The target was peptidyl-tRNA hydrolase from Thermoplasma acidophilum.

Target sequence: MVKKMVIAVRKDLDMGKGKIAAQVAHAAVTCAIRSMKINRDVFNEWYDEGQRKIVVKVNDLDEIMEIKRMADSMGIVNEIVQDRGYTQVEPGTITCIGLGPDEEEKLDKITGKYKLL

Starting antibody Fv, numbered sequentially along each chain: VH: QVQLQQSGPRLVRPSQTLSLTCAISGDSISNSKYSWSWIRQSPSRGLEWLGRTLEPKYSLNYYAVSVKSRITVNPDTSRNQFTLQLNSVTPEDTALYYCARTHRVSKSGGAFAYWGQGTLVTVSS VL: QSALTQPASVSGSPGQSITISCTGTSSDIGGYNAVSWYQQHPDKAPKVLLYDVSKRPSGVSSRFSGSKSGNTASLTISGLQAEDQADYHCSSYADDFSLVFGGGTKLTVL

Here is the predicted structure of the unmutated complex.
Amino acid sequence: MVKKMVIAVRKDLDMGKGKIAAQVAHAAVTCAIRSMKINRDVFNEWYDEGQRKIVVKVNDLDEIMEIKRMADSMGIVNEIVQDRGYTQVEPGTITCIGLGPDEEEKLDKITGKYKLL
Amino acid sequence: QVQLQQSGPRLVRPSQTLSLTCAISGDSISNSKYSWSWIRQSPSRGLEWLGRTLEPKYSLNYYAVSVKSRITVNPDTSRNQFTLQLNSVTPEDTALYYCARTHRVSKSGGAFAYWGQGTLVTVSS
Amino acid sequence: QSALTQPASVSGSPGQSITISCTGTSSDIGGYNAVSWYQQHPDKAPKVLLYDVSKRPSGVSSRFSGSKSGNTASLTISGLQAEDQADYHCSSYADDFSLVFGGGTKLTVL
């Protein structure tokens, strides 16, 4: 089965491209580290397959939290990112959620309805 | 435009809980562009930020270290308001209490542009 | 309690320029570009003068300007006027998702 990681980014915060890239990178690193610890076989397959990552956009925090609820119910590794607030956004702001790595089919059930960033 | 209207008791006895309400009109507490804070002012300590709520629906709150063990900020999206609860008050909690709004993105940089009218709370036996 | 340090009082004559300092640490002013300044007249809530170190909201006079160097932010009031007599407060974001105020400065116009 094909493995991927999906990161969902809030569009209602008006973050600039560099900030978005940094938040996505944070989510990817945190998800990868968590998966190495608790989902090692899936992590190794994803890593060896080229570390496919997909970034989607969501409207607001409500959609982030729904994604989290669904991921938790399916046993998918997920990590919410909180910005430190050095620039652009208030400290403690939730900016994105990372999912996986996990099976593409499982992730598509959660995130397949959202458009690419 | 947006207005913040405060209410609550002006006298609280030591060891009791101080409870104040900030009602919002002209905008929604759930507007994701803003966060909502409680601030107090006393002659001895000046202005002191107490805490804020960023995401009312999800209880994402942050508090000043000085009051962290005693404070709760409670948003109520259905009534478009948020409350301050400060437990175990002492006379040192006597102050003029304000609620305030700030913009969450760098348009206002953490500035409090909208303030409630202020509530002078005395903690005394 | 990590308060920002301001002078207790500053004075000046009409027409002069004055500067009020606000000193913190790398954990607040030094680490964030989120310094704000407020003017407070007696019995009124504070009014924002500057945000993001040096930006003015609409309706605030260009006589008010701000800057930051290292851990110190500064508010400068040029062309001092009688109505500038007030208390002035600075604030900054700080580590651990908090926000801190300075102790306040009383400006007297002589």
């Amino acid at each position: 089965m094909v493995k991927k990681m999906v990161i969902a980014v809030r569009k209602d915060l008006d973050m600039g491209k560099g900030k978005i890239a940094a938040q996505v990178a944070h989510a990817a690193v945190t998800c990868a580290i968590r998966s190495m610890k608790i989902n090692r076989d899936v992590f190794n397959e994803w890593y060896d397959e080229g570390q496919r990552k997909i970034v989607v956009k969501v409207n607001d925090l409500d959609e982030i939290m729904e994604i989290k609820r669904m991921a938790d119910s399916m046993g998918i590794v997920n990590e919410i990112v909180q910005d430190r607030g050095y620039t652009q956004v208030e400290p403690g702001t939730i900016t994105c959620i990372g999912l996986g790595p996990d099976e593409e089919e499982k992730l598509d059930k959660i995130t397949g309805k959202y458009k690419l960033l | 435009q947006v207005q913040l209207q405060q209410s609550g008791p002006r006298l609280v006895r030591p060891s009791q809980t101080l409870s104040l309400t900030c009602a919002i009109s002209g905008d929604s507490i759930s507007n994701s562009k803003y966060s909502w804070s409680w601030i107090r002012q006393s002659p001895s300590r000046g202005l002191e930020w107490l805490g804020r709520t960023l995401e009312p629906k999800y209880s994402l709150n942050y508090y000043a270290v000085s009051v962290k063990s005693r404070i709760t900020v409670n948003p109520d999206t259905s009534r478009n308001q948020f409350t301050l609860q400060l437990n175990s008050v002492t006379p040192e909690d006597t102050a003029l209490y304000y609620c305030a709004r700030t913009h969450r993105v760098s348009k206002s940089g953490g500035a409090f542009a909208y303030w409630g009218q202020g509530t002078l709370v005395t903690v005394s036996s | 309690q990590s308060a920002l340090t301001q002078p207790a009082s500053v004075s000046g004559s009409p027409g002069q320029s004055i500067t009020i300092s606000c000193t913190g640490t790398s954990s607040d002013i030094g680490g964030y570009n989120a310094v704000s300044w407020y003017q407070q007249h007696p019995d009124k809530a504070p009014k924002v003068l500057l945000y993001d170190v040096s930006k003015r909201p609409s309706g605030v006079s260009s006589r008010f300007s701000g800057s930051k160097s290292g851990n110190t932010a500064s508010l400068t009031i040029s062309g001092l006027q009688a109505e500038d007599q007030a208390d002035y407060h600075c604030s900054s974001y700080a580590d651990d998702f908090s926000l801190v105020f300075g102790g306040g400065t009383k400006l007297t116009v002589l």

All structures and binding effects described here were computed, and none was measured.

## Variant 1

The variant with heavy R52L, Y58L and R104N was predicted to perform far worse than the starting design. It could not be placed reliably on the target. Leucines could not keep the salt bridge from heavy R52 to target E90 or the hydrogen bond from heavy Y58 to target D62, and either loss may have contributed.

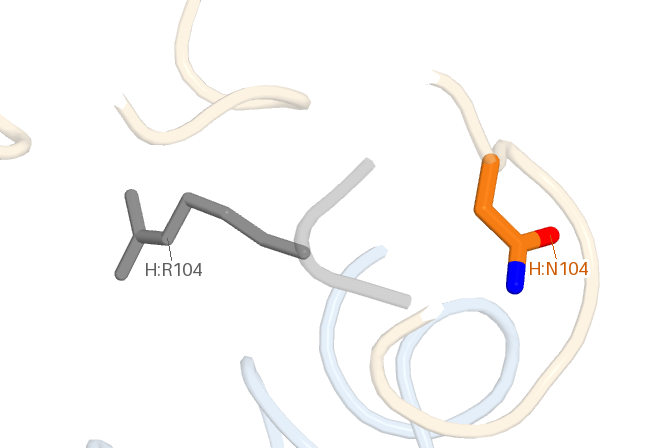
Heavy R104N, with the old binder laid onto the new pose and no target residue near enough to draw; close-ups show old side chains in gray, new ones in orange and target residues in blue. Throughout, dashed lines are the polar contacts of just the one model drawn; some don't hold up in repeat predictions, and the text doesn't count them.

## Variant 2

Heavy L54N, applied to the starting design, yielded a tighter predicted binder and was carried forward. In CDR-H2, the leucine had rested against target E90, whereas asparagine hydrogen-bonded to it. An amide probably suited that carboxylate better than a hydrocarbon did. Elsewhere, heavy K33 gained a salt bridge to target D14, and light N33 a backbone hydrogen bond with target Y86.

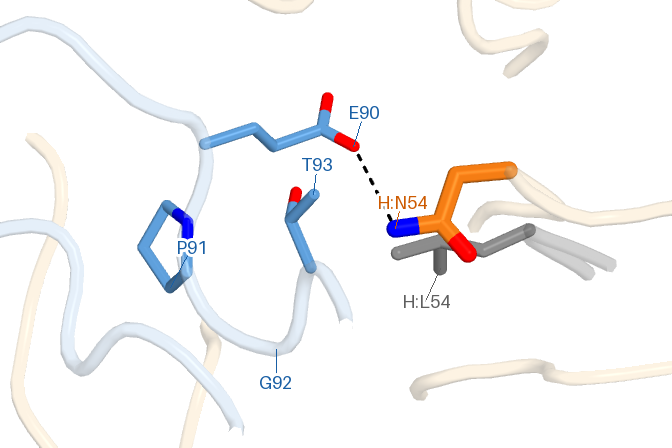
Heavy L54N with target E90, P91, G92 and T93.

## Variant 3

With heavy K33S, heavy V105S and light Y93F, the interface was predicted to bind far worse than in the best design so far. No dependable pose emerged. Heavy K33 had paired with target D14, heavy V105 had lain against target L13, Q88 and V89, and light Y93 against target E90 and P91. The mutations' separate effects remained unknown.

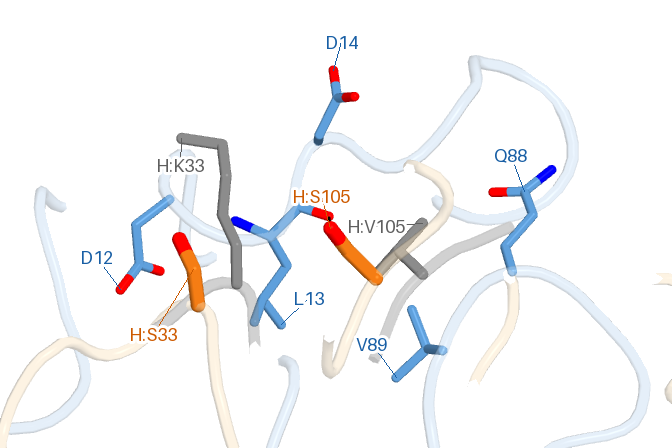
Heavy V105S and K33S with target D12, L13, D14, Q88 and V89.

## Variant 4

When heavy R104K, S106G and S108G were modeled in CDR-H3, the complex was stabilized, and this became the best design so far. Lysine kept the backbone hydrogen bond to target E90 and stayed near the like-charged target R10, but shed arginine's packing against E90. Heavy G106 kept the backbone bond to target Q88, while position 108 made no lasting contact before or after. Heavy N54 gained a hydrogen bond to target T93, and heavy S32 engaged target D12 more closely.

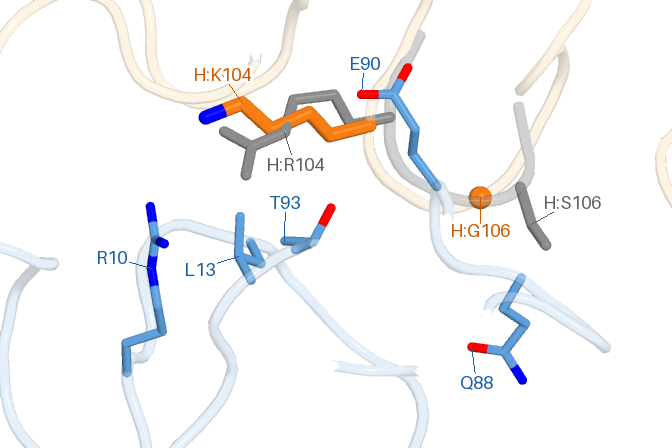
Heavy R104K and S106G with target R10, L13, Q88, E90 and T93.

## Variant 5

The variant with heavy S35Y, heavy N54R and light Y93F was predicted to perform far worse than the best design so far. Each replaced residue had hydrogen-bonded to target E90. Larger side chains may have crowded that site, but the new pose was too uncertain to tell.

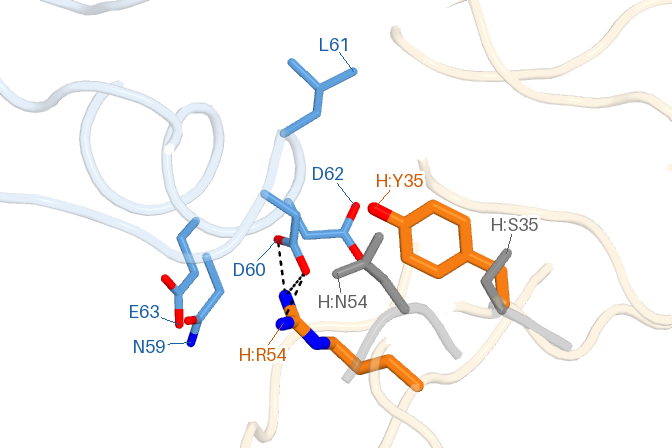
Heavy N54R and S35Y, with the old binder laid onto the new pose, beside target N59 through E63.

## Variant 6

Light Y93W, applied to the best design so far, yielded a looser predicted binder. In CDR-L3, tryptophan kept tyrosine's packing against target E90 and P91 and also reached G85, Q88 and V89. However, the hydrogen bond to E90 disappeared, and heavy V105 shifted from target L13 to Q88. Here the broader contact apparently did not offset those losses.

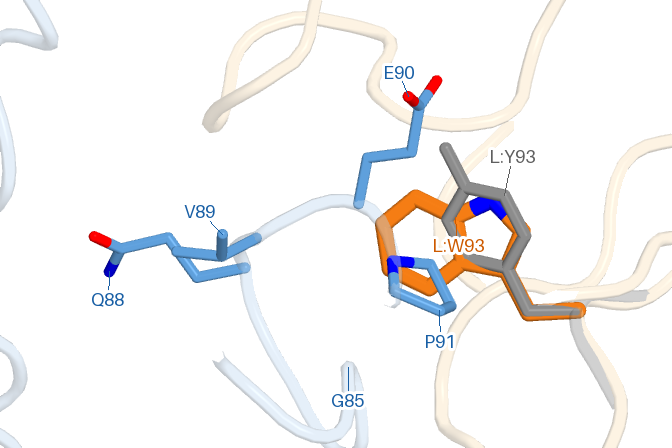
Light Y93W with target G85, Q88, V89, E90 and P91.

## Variant 7

For heavy H103N, the interface was predicted to bind about as well as in the best design so far, and the mutation was not kept. Both side chains only grazed target E90. Light F97 gained contact with target Q82, while heavy S32 lost a hydrogen bond to target D12 and heavy V105 left target M15 and V89.

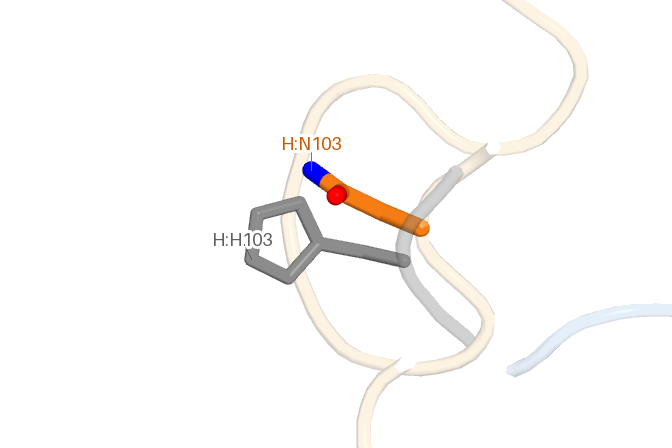
Heavy H103N, with no target residue near enough to draw.

## Variant 8

When heavy S32H, heavy K104A and light F97W were modeled, the complex was destabilized relative to the best design so far. Histidine bonded to the backbone of target D12 but lacked serine's bond to its side chain. Alanine removed the charge near target R10, and tryptophan added contact with target Q82. Any benefit was perhaps outweighed by the change at D12 and the lost bond between heavy N54 and target T93.

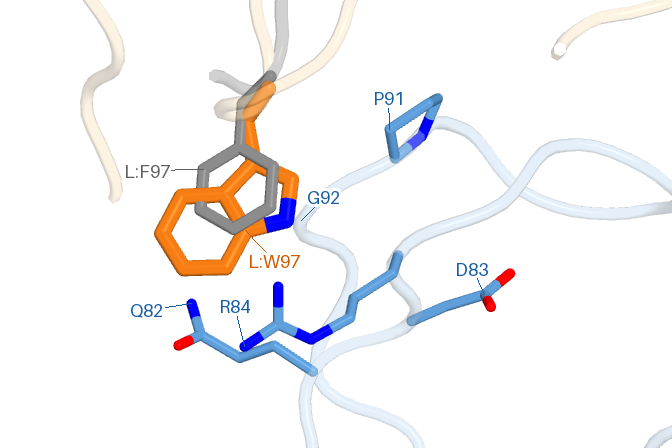
Light F97W with target Q82, D83, R84, P91 and G92.

## Variant 9

The variant with heavy K33Y, K57H and K104L was predicted to perform far worse than the best design so far. Its position on the target was unresolved. Heavy K33 and K57 had formed salt bridges with target D14 and D62, respectively, so lost charge pairing was a plausible cause.

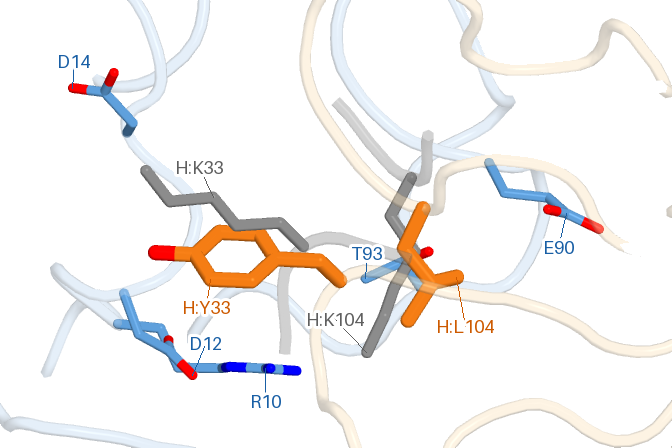
Heavy K104L and K33Y with target R10, D12, D14, E90 and T93.

## Variant 10

Heavy N54L, heavy V105G and light Y93F, applied to the best design so far, yielded a far looser predicted binder. Leucine and phenylalanine touched target E90 but could not hydrogen-bond to it, and the bond to target T93 also vanished. Glycine gave up valine's hydrophobic contact with target L13, M15 and V89. Both kinds of loss may have mattered.

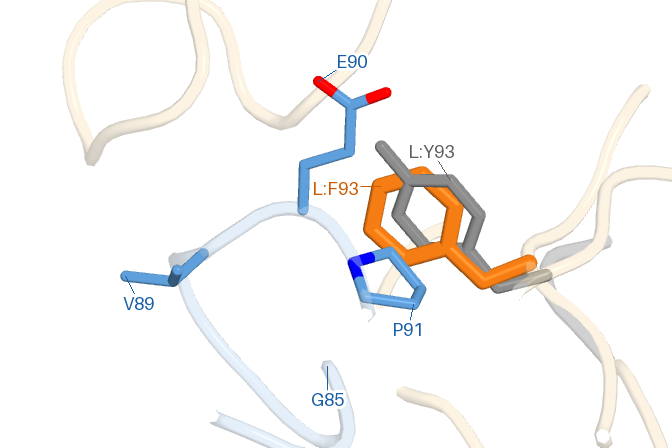
Light Y93F with target G85, V89, E90 and P91.

## Variant 11

With heavy N54L, heavy K104R and light D95P, the interface was predicted to bind far worse than in the best design so far. Leucine again replaced hydrogen bonds with nonpolar contact, although arginine now bonded to target T93. Proline lost only a marginal contact with target Y86. Heavy S32 also let go of target D12, which may have added to the cost.

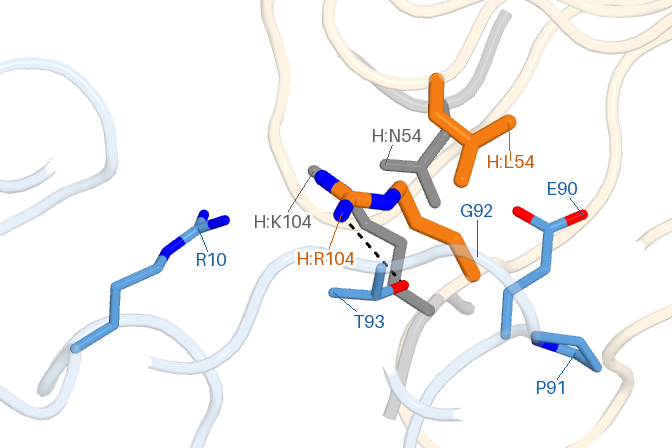
Heavy K104R and N54L with target R10, E90, P91, G92 and T93.

## Variant 12

When heavy G106S, light N33H and light Y93F were modeled, the complex was less stable than with the best design so far. Serine added packing against target Q88. Histidine exchanged a backbone bond with target Y86 for a bond to the G85 backbone and contact with Y86. Phenylalanine lacked the hydroxyl that had bonded to target E90, a possible cause despite a new salt bridge from light D95 to target R84.

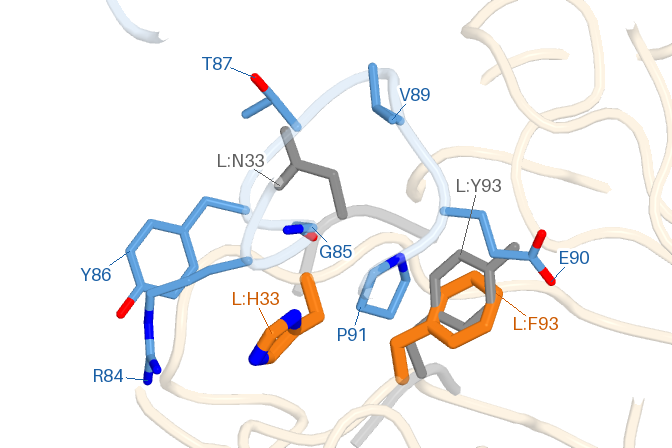
Light Y93F and N33H with target R84, G85, Y86, E90 and P91.

## Variant 13

The variant with heavy S59G, heavy K104R and light D95P was predicted to perform worse than the best design so far. Heavy 59 and light 95 had little or no target contact in either form. Arginine pressed against target E90 and T93, possibly displacing the bond from heavy N54 to T93, which disappeared. Heavy S32 also lost some contact with target D12.

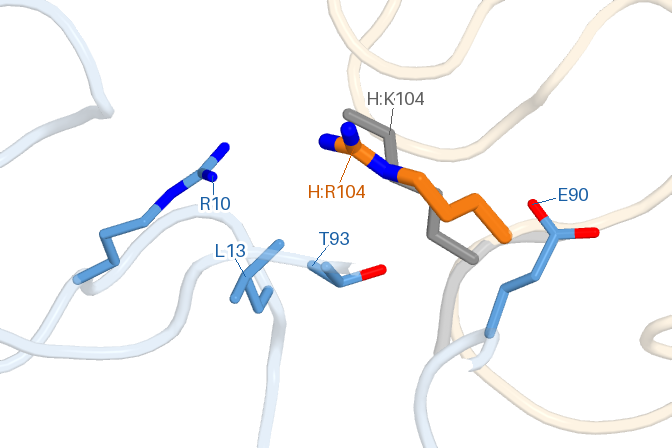
Heavy K104R with target R10, L13, E90 and T93.

## Variant 14

Heavy K104R alone, applied to the best design so far, yielded a far looser predicted binder. Arginine again lay against target E90 and T93, while heavy N54 lost its bond to T93 and heavy S32 its packing against target D12. The charge was unchanged, so the bulkier guanidinium group probably fitted less well. This isolated reversal suggested that lysine had contributed to the gain in variant 4.

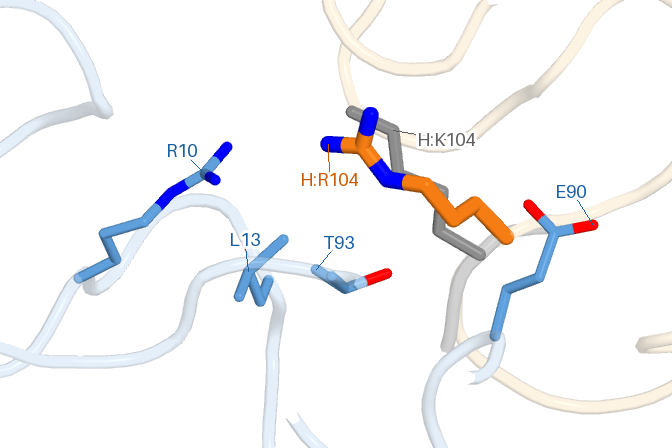
Heavy K104R beside target R10, L13, E90 and T93.

## Variant 15

With heavy H103N, heavy G109V and light Y93W, the interface was predicted to bind slightly better than in the best design so far, and the mutations were kept. Valine packed against target E90, where glycine had made no stable contact. Asparagine still only grazed E90, and tryptophan covered target E90 and P91 without tyrosine's hydrogen bond. Alone, heavy H103N had been neutral and light Y93W unfavorable, which pointed to the valine or to the combination.

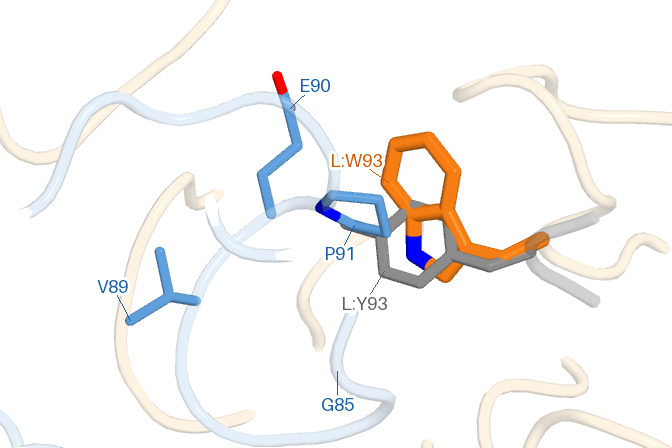
Light Y93W with target G85, V89, E90 and P91.

## The resulting design

Variant 15 was the best overall and was predicted to bind far better than the start, with moderate confidence in its interface. It carried heavy L54N, H103N, R104K, S106G, S108G and G109V, plus light Y93W.

Final sequence: VH: QVQLQQSGPRLVRPSQTLSLTCAISGDSISNSKYSWSWIRQSPSRGLEWLGRTNEPKYSLNYYAVSVKSRITVNPDTSRNQFTLQLNSVTPEDTALYYCARTNKVGKGVGAFAYWGQGTLVTVSS VL: QSALTQPASVSGSPGQSITISCTGTSSDIGGYNAVSWYQQHPDKAPKVLLYDVSKRPSGVSSRFSGSKSGNTASLTISGLQAEDQADYHCSSWADDFSLVFGGGTKLTVL

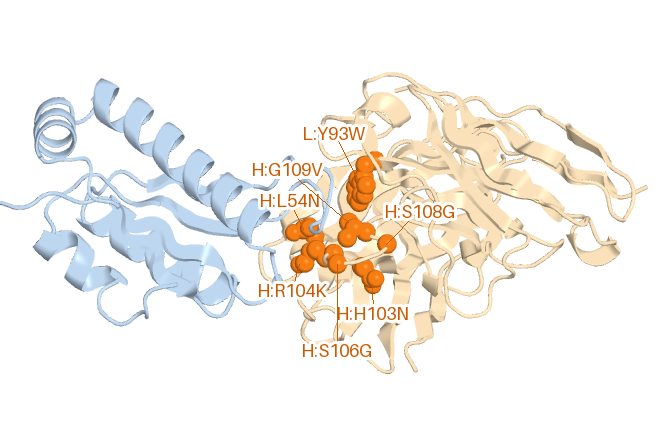
The whole final complex, with the target pale blue, the binder pale orange and side chains that differ from the start as orange spheres.

## What the predictions favored

The modeled interface centered on target E90. The predictions favored surrounding it with a salt bridge from heavy R52, small hydrogen-bond donors at heavy 35 and 54, and an aromatic ring at light 93. Lysine was preferred at heavy 104, whose backbone bonded to target E90 as that of heavy G106 did to target Q88.

Around this core, the favored designs kept heavy S32 on target D12 and paired heavy K33, E55 and K57 with target D14, R10 and D62, respectively. Hydrophobic contact came from heavy V105 on target L13, heavy Y58 on target L61 and M65, and light F97 on target P91. None of these outer positions was tested alone.

The clearest things to avoid were leucine at heavy 54 and arginine at heavy 104. Combinations that removed salt bridges, shrank heavy V105 or included light Y93F also fared poorly, and tryptophan at light 93 was favored only alongside heavy H103N and G109V.